# Substitutions in a nanobody against a LexA DNA-binding domain

The surface this nanobody covers is mostly helical, with adjoining loops and both ends of the chain, and it mixes hydrophobic, polar and charged side chains. It belongs to a LexA repressor DNA-binding domain-containing protein from Enterococcus, and the sequence shown may be just one domain.

Target sequence: MSKINNQRLETVLLYIDKFIKEHDYPPTIRQISKNTGIPSTSTVSAYLWQLKAMNLLKIEPGAFRTIRMTESGRDRVKELKCS

Starting nanobody: QVQLVESGGGLVQPGGSLRLSCAASGFSFSSYRNYAEGWFRQAPGQGLEAVAAININIGSTYYADSVKGRFTISRDNSKNTLYLQMNSLRAEDTAVYYCAAFGMRRSSVLSAENYWGQGTLVTVSS

In silico complex, binder last:
């Protein structure tokens, strides 16, 4: 199964962090798809679920505009940028 | 080698129940600082859909809106086995269900790890 991989998970996390820092609101699923090169919005949703389940993001049910970075998520972004 | 093996799929009538199992071997989840397991499904011609997940470190459970109240995720840590209890099944629940494990090792800051099972088919049809 090559639909979910580590490089794309990290790319999605980094993009979300950058977008929120620039705009003070989270990107849409379609914006994530376009700007990370993941052509399927269902695949983006699966990545967001993995990030939420790993406690790197918080996403409230039924409201995608509630994506927030957790402390673990911000720490992971810092780790990825310092590598 | 880490291995995830799903079982419990099959043919069931609408309104029926199934319990999926996912046996994990070849690792210890205590080696991870952000570790979750989950169920994903894919219907023919559709994209991959997250169904439910459990974060082992903090105990949180997560459900897709389409399955809330009908499906229950659980884990038996002594058997290293993840379960999905599926009740009140509907035709739209028909899919191949995949077990997945994903996490970051305590010893590595640079890599997340993902592991997937082979999938088990669930067919809901009258």
């Amino acid at each position: 199964m090559s639909k979910i991989n580590n490089q794309r998970l990290e790319t999605v996390l980094l993009y979300i962090d950058k977008f929120i820092k620039e705009h003070d609101y989270p990107p849409t699923i379609r914006q994530i798809s376009k700007n990370t090169g993941i052509p399927s919005t269902s695949t983006v949703s699966a990545y967001l679920w993995q990030l939420k389940a790993m406690n790197l993001l918080k996403i409230e049910p039924g409201a995608f505009r509630t994506i927030r970075m957790t402390e673990s998520g911000r720490d992971r972004v810092k780790e990825l940028k310092c590598s | 080698q880490v291995q995830l093996v799903e079982s419990g799929g099959g043919l069931v009538q609408p309104g029926g129940s199934l319990r999926l199992s996912c046996a994990a071997s070849g690792f210890s989840f205590s080696s991870y600082r952000n570790y979750a397991e989950g169920w994903f499904r894919q219907a023919p011609g559709q994209g991959l859909e997250a169904v439910a997940a459990i974060n082992i470190n903090i105990g949180s459970t997560y459900y897709a809106d389409s399955v809330k109240g009908r499906f229950t995720i659980s884990r038996d840590n002594s058997k290293n086995t993840l379960y999905l209890q599926m009740n009140s099944l509907r035709a739209e629940d028909t899919a191949v269900y995949y077990c997945a494990a994903f996490g970051m090792r305590r010893s590595s800051v640079l890599s997340a790890e993902n592991y997937w099972g082979q999938g088990t088919l669930v067919t809901v049809s009258s």

Residues are numbered sequentially along each chain, not by an antibody scheme. All structures, and all verdicts on whether binding rises, falls or holds, are computed rather than measured. Each mutant is made from and compared with the template, the best design so far.

## N to Y at position 34 and N to F at position 55

The binder's N34, in CDR1, and N55, in CDR2, hydrogen-bond to the backbone of target M54 and A53, respectively. With both replaced, the modelled interaction gets much weaker. No reliable pose emerges. Bulky rings probably cannot stand in for small amides against the backbone, though this pair does not separate the two effects.

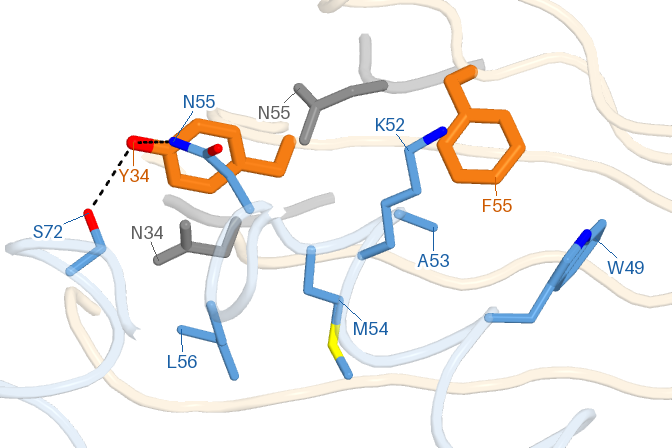
N to Y at position 34 and N to F at position 55, with old side chains gray, new ones orange, and target residues, including A53 and M54, blue. Dashes in these pictures mark polar contacts in a single prediction; a bond that most other predictions lack is treated as absent in the text.

## N to D at position 55

Binder N55, which bonds to the backbone of target A53, becomes an acid of nearly the same shape. Predicted binding is reduced, and the mutant cannot be placed with confidence. Aspartate lacks the amide NH2, so the position likely needs a hydrogen-bond donor.

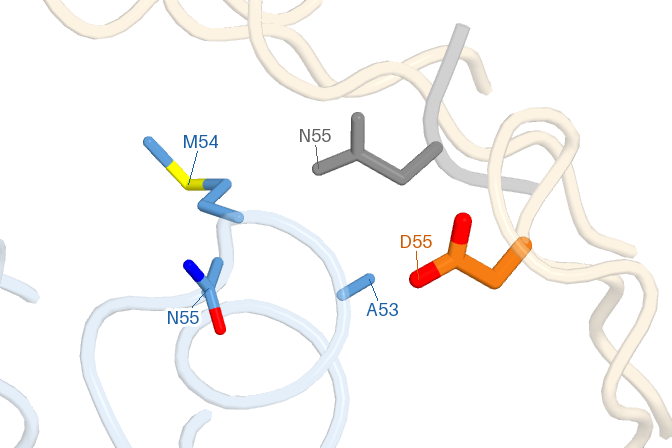
N to D at position 55, beside target A53, M54 and N55.

## A to N at position 112

In CDR3, A112 makes a backbone hydrogen bond with target N6. Asparagine leaves predicted binding unchanged, and the template stays. The bond persists, as expected for a contact that does not use the binder's side chain.

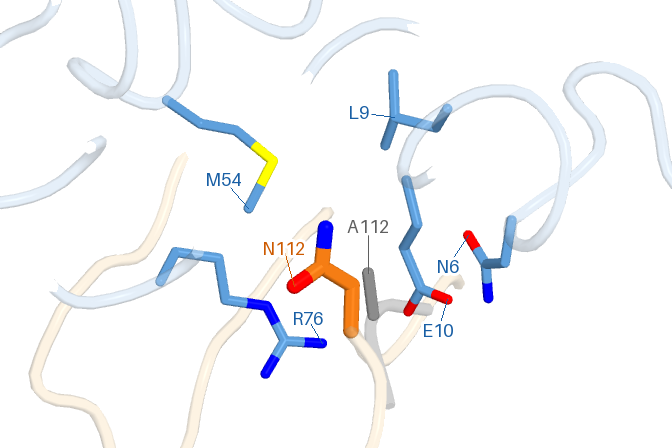
A to N at position 112, near target N6, L9 and E10.

## F to L at position 102

F102 of CDR3 rests against target Q50, A53 and M54. The leucine mutant comes out behind in the prediction. Its placement is uncertain, but a smaller, branched side chain plausibly covers this stretch of helix less well than a flat ring.

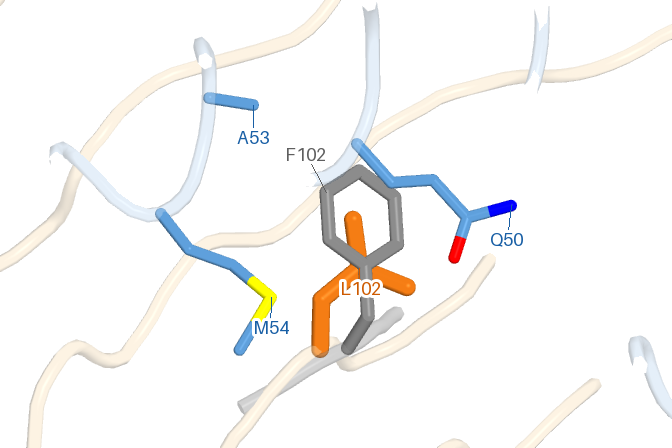
F to L at position 102, with target Q50, A53 and M54.

## A to M at position 36

A36 of CDR1 touches target A53. With methionine the modelled interaction holds steady, so the template keeps alanine. M36 reaches target Q50 and M54, and binder N34 gains contact with M54, but binder F102 loses target A53. These changes may cancel.

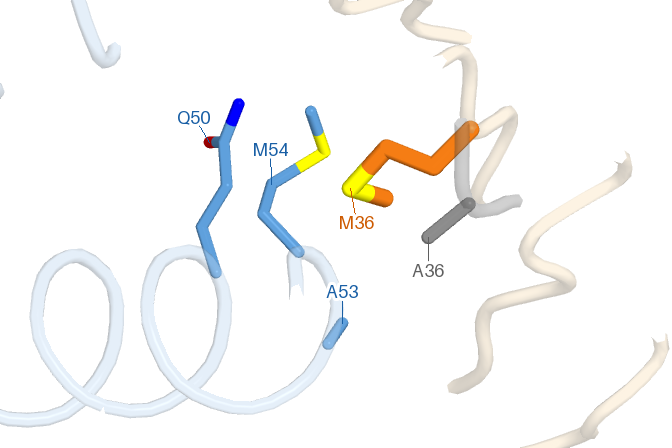
A to M at position 36, facing target Q50, A53 and M54.

## N to M at position 55 and E to Y at position 113

Binder N55 bonds to the backbone of target A53, while E113 of CDR3 only grazes target N6. The result is a predicted loss, with no dependable structure. Methionine cannot donate the hydrogen bond, which fits the aspartate result, although the tyrosine may also contribute.

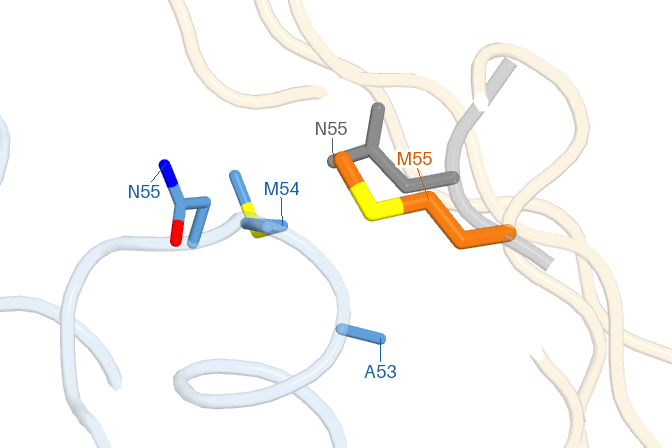
N to M at position 55, beside target A53, M54 and N55.

## A to Q at position 112

Glutamine replaces binder A112, which has a backbone hydrogen bond with target N6. The mutant comes out level in the prediction and is not kept. Q112 preserves the bond and also reaches target M54, a contact that apparently adds little.

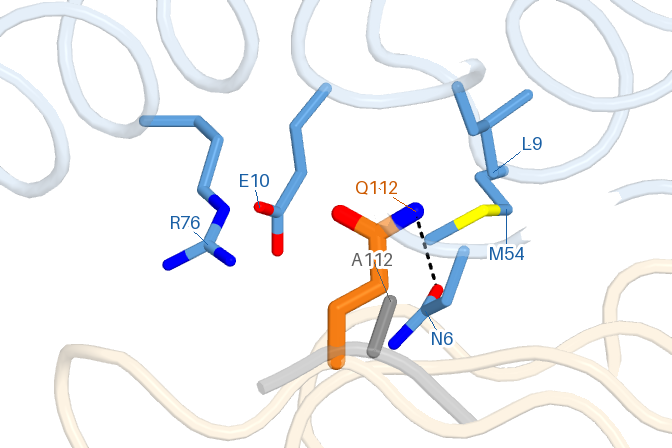
A to Q at position 112, near target N6, E10 and M54.

## I to L at position 58

I58 of CDR2 lies against target N55. Its isomer leucine brings neither a predicted gain nor a loss, and the template stands. L58 keeps that contact. Elsewhere, binder M104 meets target L56 and binder N114 hydrogen-bonds to target Q50, without evident benefit.

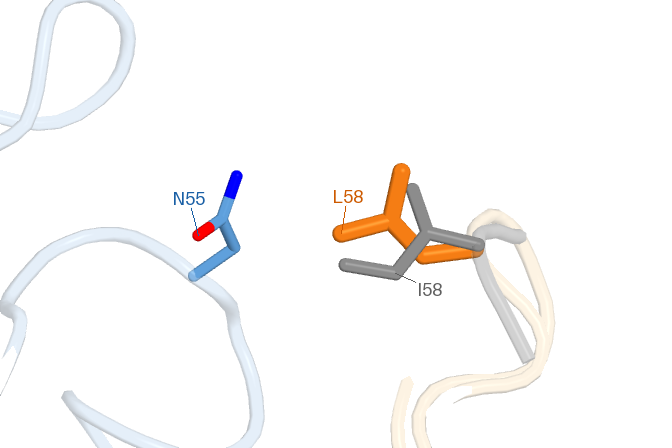
I to L at position 58, next to target N55.

## N to F at position 55

Here phenylalanine alone replaces binder N55, the partner of the target's A53 backbone. Predicted binding is greatly reduced, and no trustworthy pose is found. This substitution is thus enough for a large loss without any change at position 34. The ring probably both removes the hydrogen bond and crowds the site, which would explain why it fares worse than aspartate.

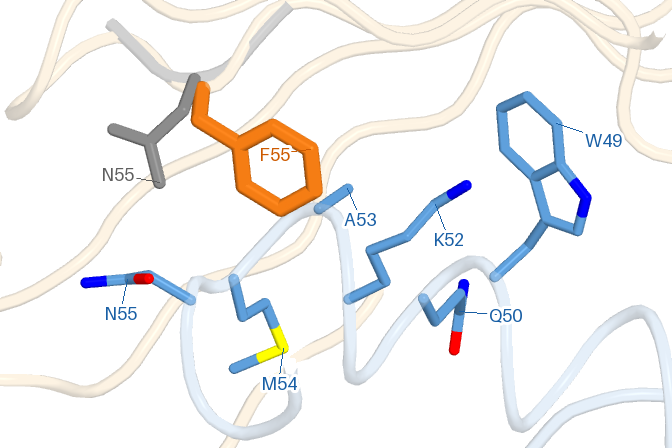
N to F at position 55, laid onto the template's pose, with target W49, K52, A53 and M54.

## I to Q at position 58

Binder I58, in contact with target N55, gives way to a polar side chain. Predicted binding is unchanged, and isoleucine stays. Q58 still touches target N55, while binder N34 gains target M54 and binder F102 loses target A53. Position 58 does not seem to require a hydrophobic residue.

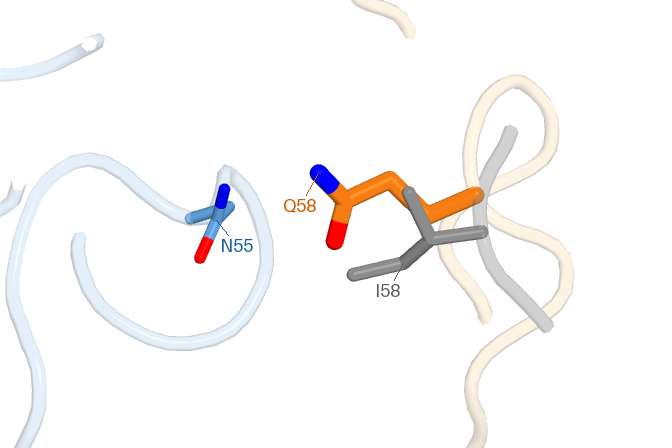
I to Q at position 58, next to target N55.

## Y to D at position 62 and G to F at position 103

Y62 of CDR2 lies across target W49, K52 and A53, and G103 of CDR3 just brushes target M54. The modelled interaction gets weaker, leaving the pose in doubt. Lost aromatic packing, new bulk in place of glycine, or both could be responsible.

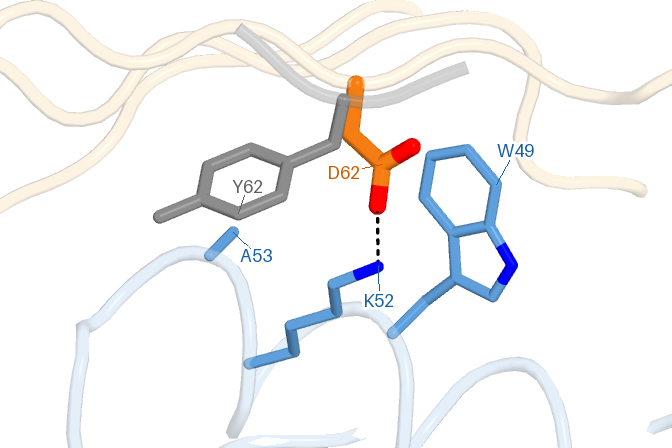
Y to D at position 62, with target W49, K52 and A53.

## L to E at position 110

L110 of CDR3 makes a backbone hydrogen bond with target R76 and touches target S83. Glutamate yields a predicted gain, and this mutant becomes the template. E110 keeps the bond and gives up S83. Elsewhere, binder N34 settles against target M54 and binder N114 hydrogen-bonds to target Q50. An acid may suit the positive surroundings of R76, although no salt bridge is modelled.

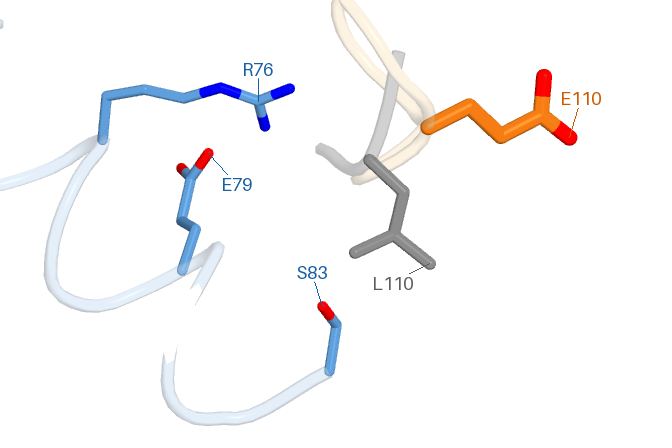
L to E at position 110, near target R76, E79 and S83.

## A to R at position 36 and Y to H at position 62

In this template, binder A36 touches target A53 and M54, and binder Y62 covers target W49, K52 and A53. The mutant falls far behind in the prediction and has no convincing pose. Arginine may bury a charge where neutral methionine is tolerated, and histidine offers a smaller, more polar ring. Their shares of the loss are unknown.

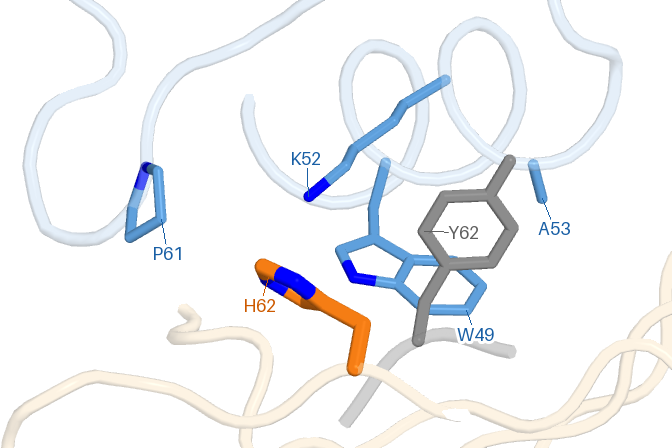
Y to H at position 62, with target W49, K52, A53 and P61.

## N to V at position 34 and E to Y at position 110

Binder N34 touches target M54 and bonds to its backbone, while binder E110 has a backbone hydrogen bond with target R76. A large predicted loss follows, with the complex poorly defined. Valine cannot make a side-chain hydrogen bond, and tyrosine removes the recently added acid, so either could matter.

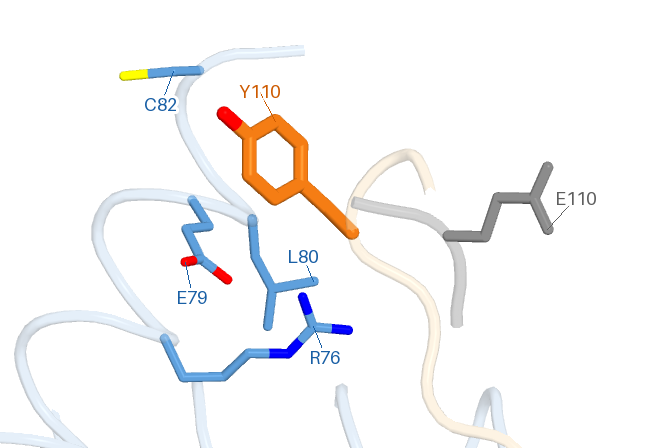
E to Y at position 110, near target R76, E79, L80 and C82.

## N to I at position 34 and A to Y at position 36

Both CDR1 residues touch target M54, with N34 also bonding to its backbone and A36 reaching target A53. The modelled interaction becomes far weaker, and the new contacts cannot be read reliably. A missing hydrogen bond and crowding by the ring are both plausible causes.

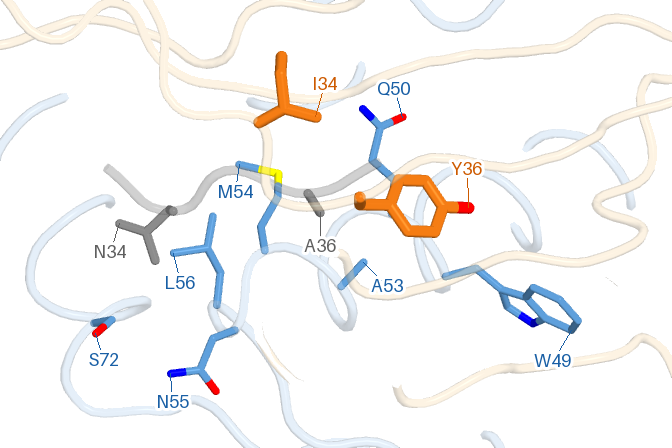
N to I at position 34 and A to Y at position 36, around target Q50, A53 and M54.

## E to V at position 113

Binder E113 has no lasting contact with the target in this template. With valine, predicted binding is improved, and the substitution joins E110 in a new template. V113 only skims target N6, so the contacts do not explain the gain.

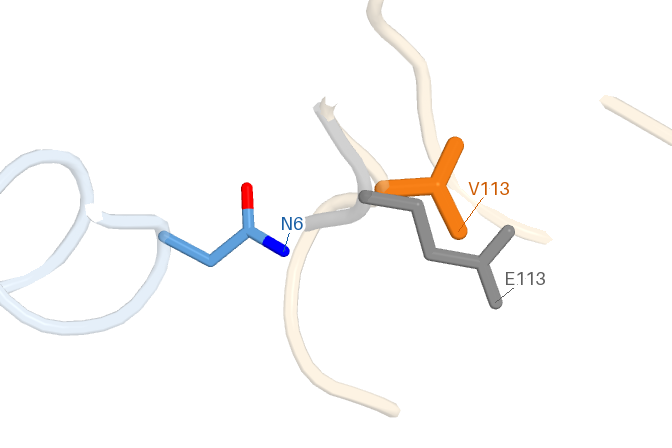
E to V at position 113, near target N6.

## Y to E at position 62

Glutamate replaces binder Y62, which spans target W49, K52 and A53. This mutant comes out behind in the prediction. E62 still touches W49 and K52 and forms a salt bridge with the lysine, but it loses target A53, and binder N114 loses a backbone hydrogen bond with target N6. The charge pair seems a poor trade for the ring's broad packing.

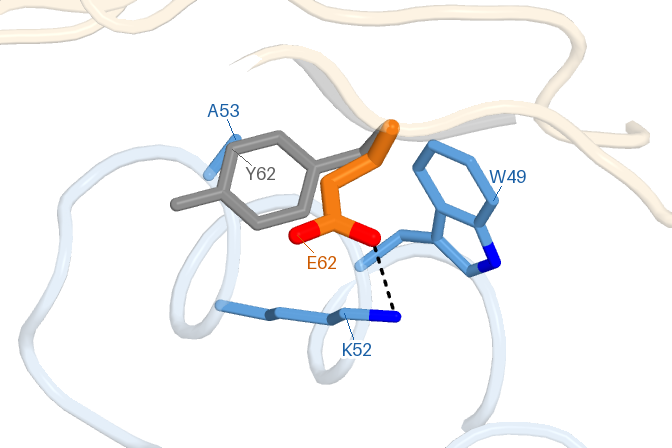
Y to E at position 62, with target W49, K52 and A53.

## N to F at position 34 and S to H at position 111

Binder N34 now lies against target M54 and L56, still bonded to the M54 backbone. S111 of CDR3 makes only glancing contact with target E10 and R76. Predicted binding drops sharply, and no pose is credible. Like every mutant that replaces N34, this one points to the lost amide, but a second substitution clouds the inference.

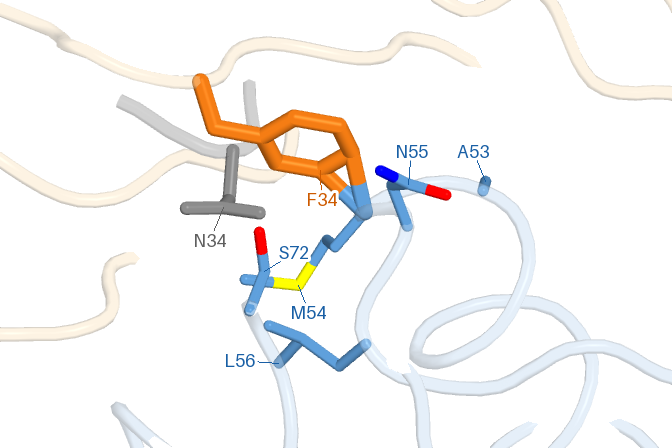
N to F at position 34, near target M54, L56 and S72.

## I to K at position 58 and V to T at position 109

Binder I58 touches target N55, and V109 of CDR3 touches target E79 and S83. The modelled interaction gets stronger, and both substitutions are kept. Binder K58 retains target N55 despite lying near the like-charged K58 of the target, and T109 retains only S83.

Farther away, the binder's framework engages, with F40 meeting target Q50 and L48 making a backbone hydrogen bond with target S42. Binder A112 gains target E10, while binder M104 loses target M54. A small shift in how the nanobody sits may explain the gain, but neither substitution can be credited alone.

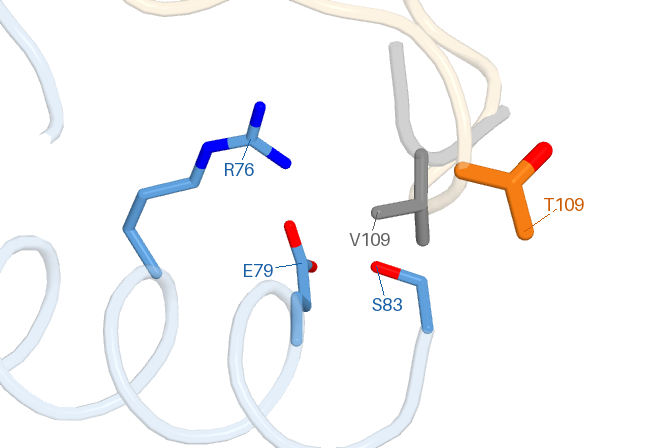
V to T at position 109, near target R76, E79 and S83.

## The design with K58, T109, E110 and V113

This last template is the best overall. It comes out far ahead of the starting nanobody in the prediction, and its interface is modelled with confidence.

Final nanobody: QVQLVESGGGLVQPGGSLRLSCAASGFSFSSYRNYAEGWFRQAPGQGLEAVAAININKGSTYYADSVKGRFTISRDNSKNTLYLQMNSLRAEDTAVYYCAAFGMRRSSTESAVNYWGQGTLVTVSS

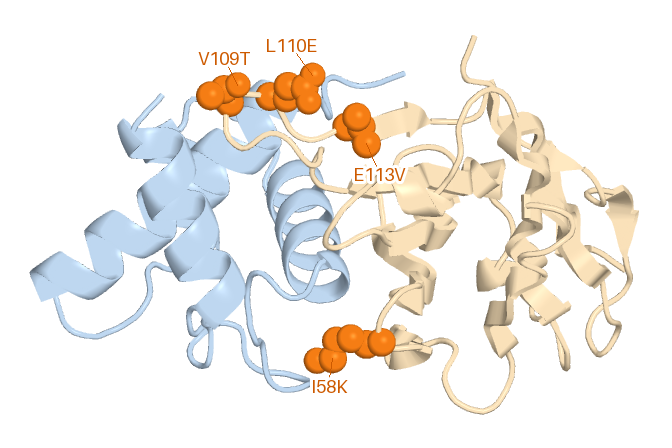
The whole final complex, with the target pale blue, the binder pale orange, and side chains that differ from the start as orange spheres.

## What this target wants from a binder

The predictions favor a close fit around the target's helix from W49 to M54. Small amides at binder positions 34 and 55 bond to the backbone at its end, and aromatic rings at 62 and 102 cover its side. Single substitutions support this for 55, 62 and 102, whereas the case for 34 rests on double mutants. Position 36 accepts alanine or methionine.

Around this core, CDR3 makes backbone hydrogen bonds with target N6, E10 and R76, and binder R33 forms a salt bridge with target E79, though R33 is never varied. In the binder, the predictions prefer glutamate to leucine at 110 and valine to glutamate at 113, and they favor lysine at 58 together with threonine at 109. Positions 58 and 112 tolerate several side chains.

They argue against an acid or, especially, a bulky ring at 55, an acid at 62, and leucine at 102. Hydrophobic or aromatic residues at 34, and arginine or tyrosine at 36, also look risky, since each appears only in pairs with large predicted losses.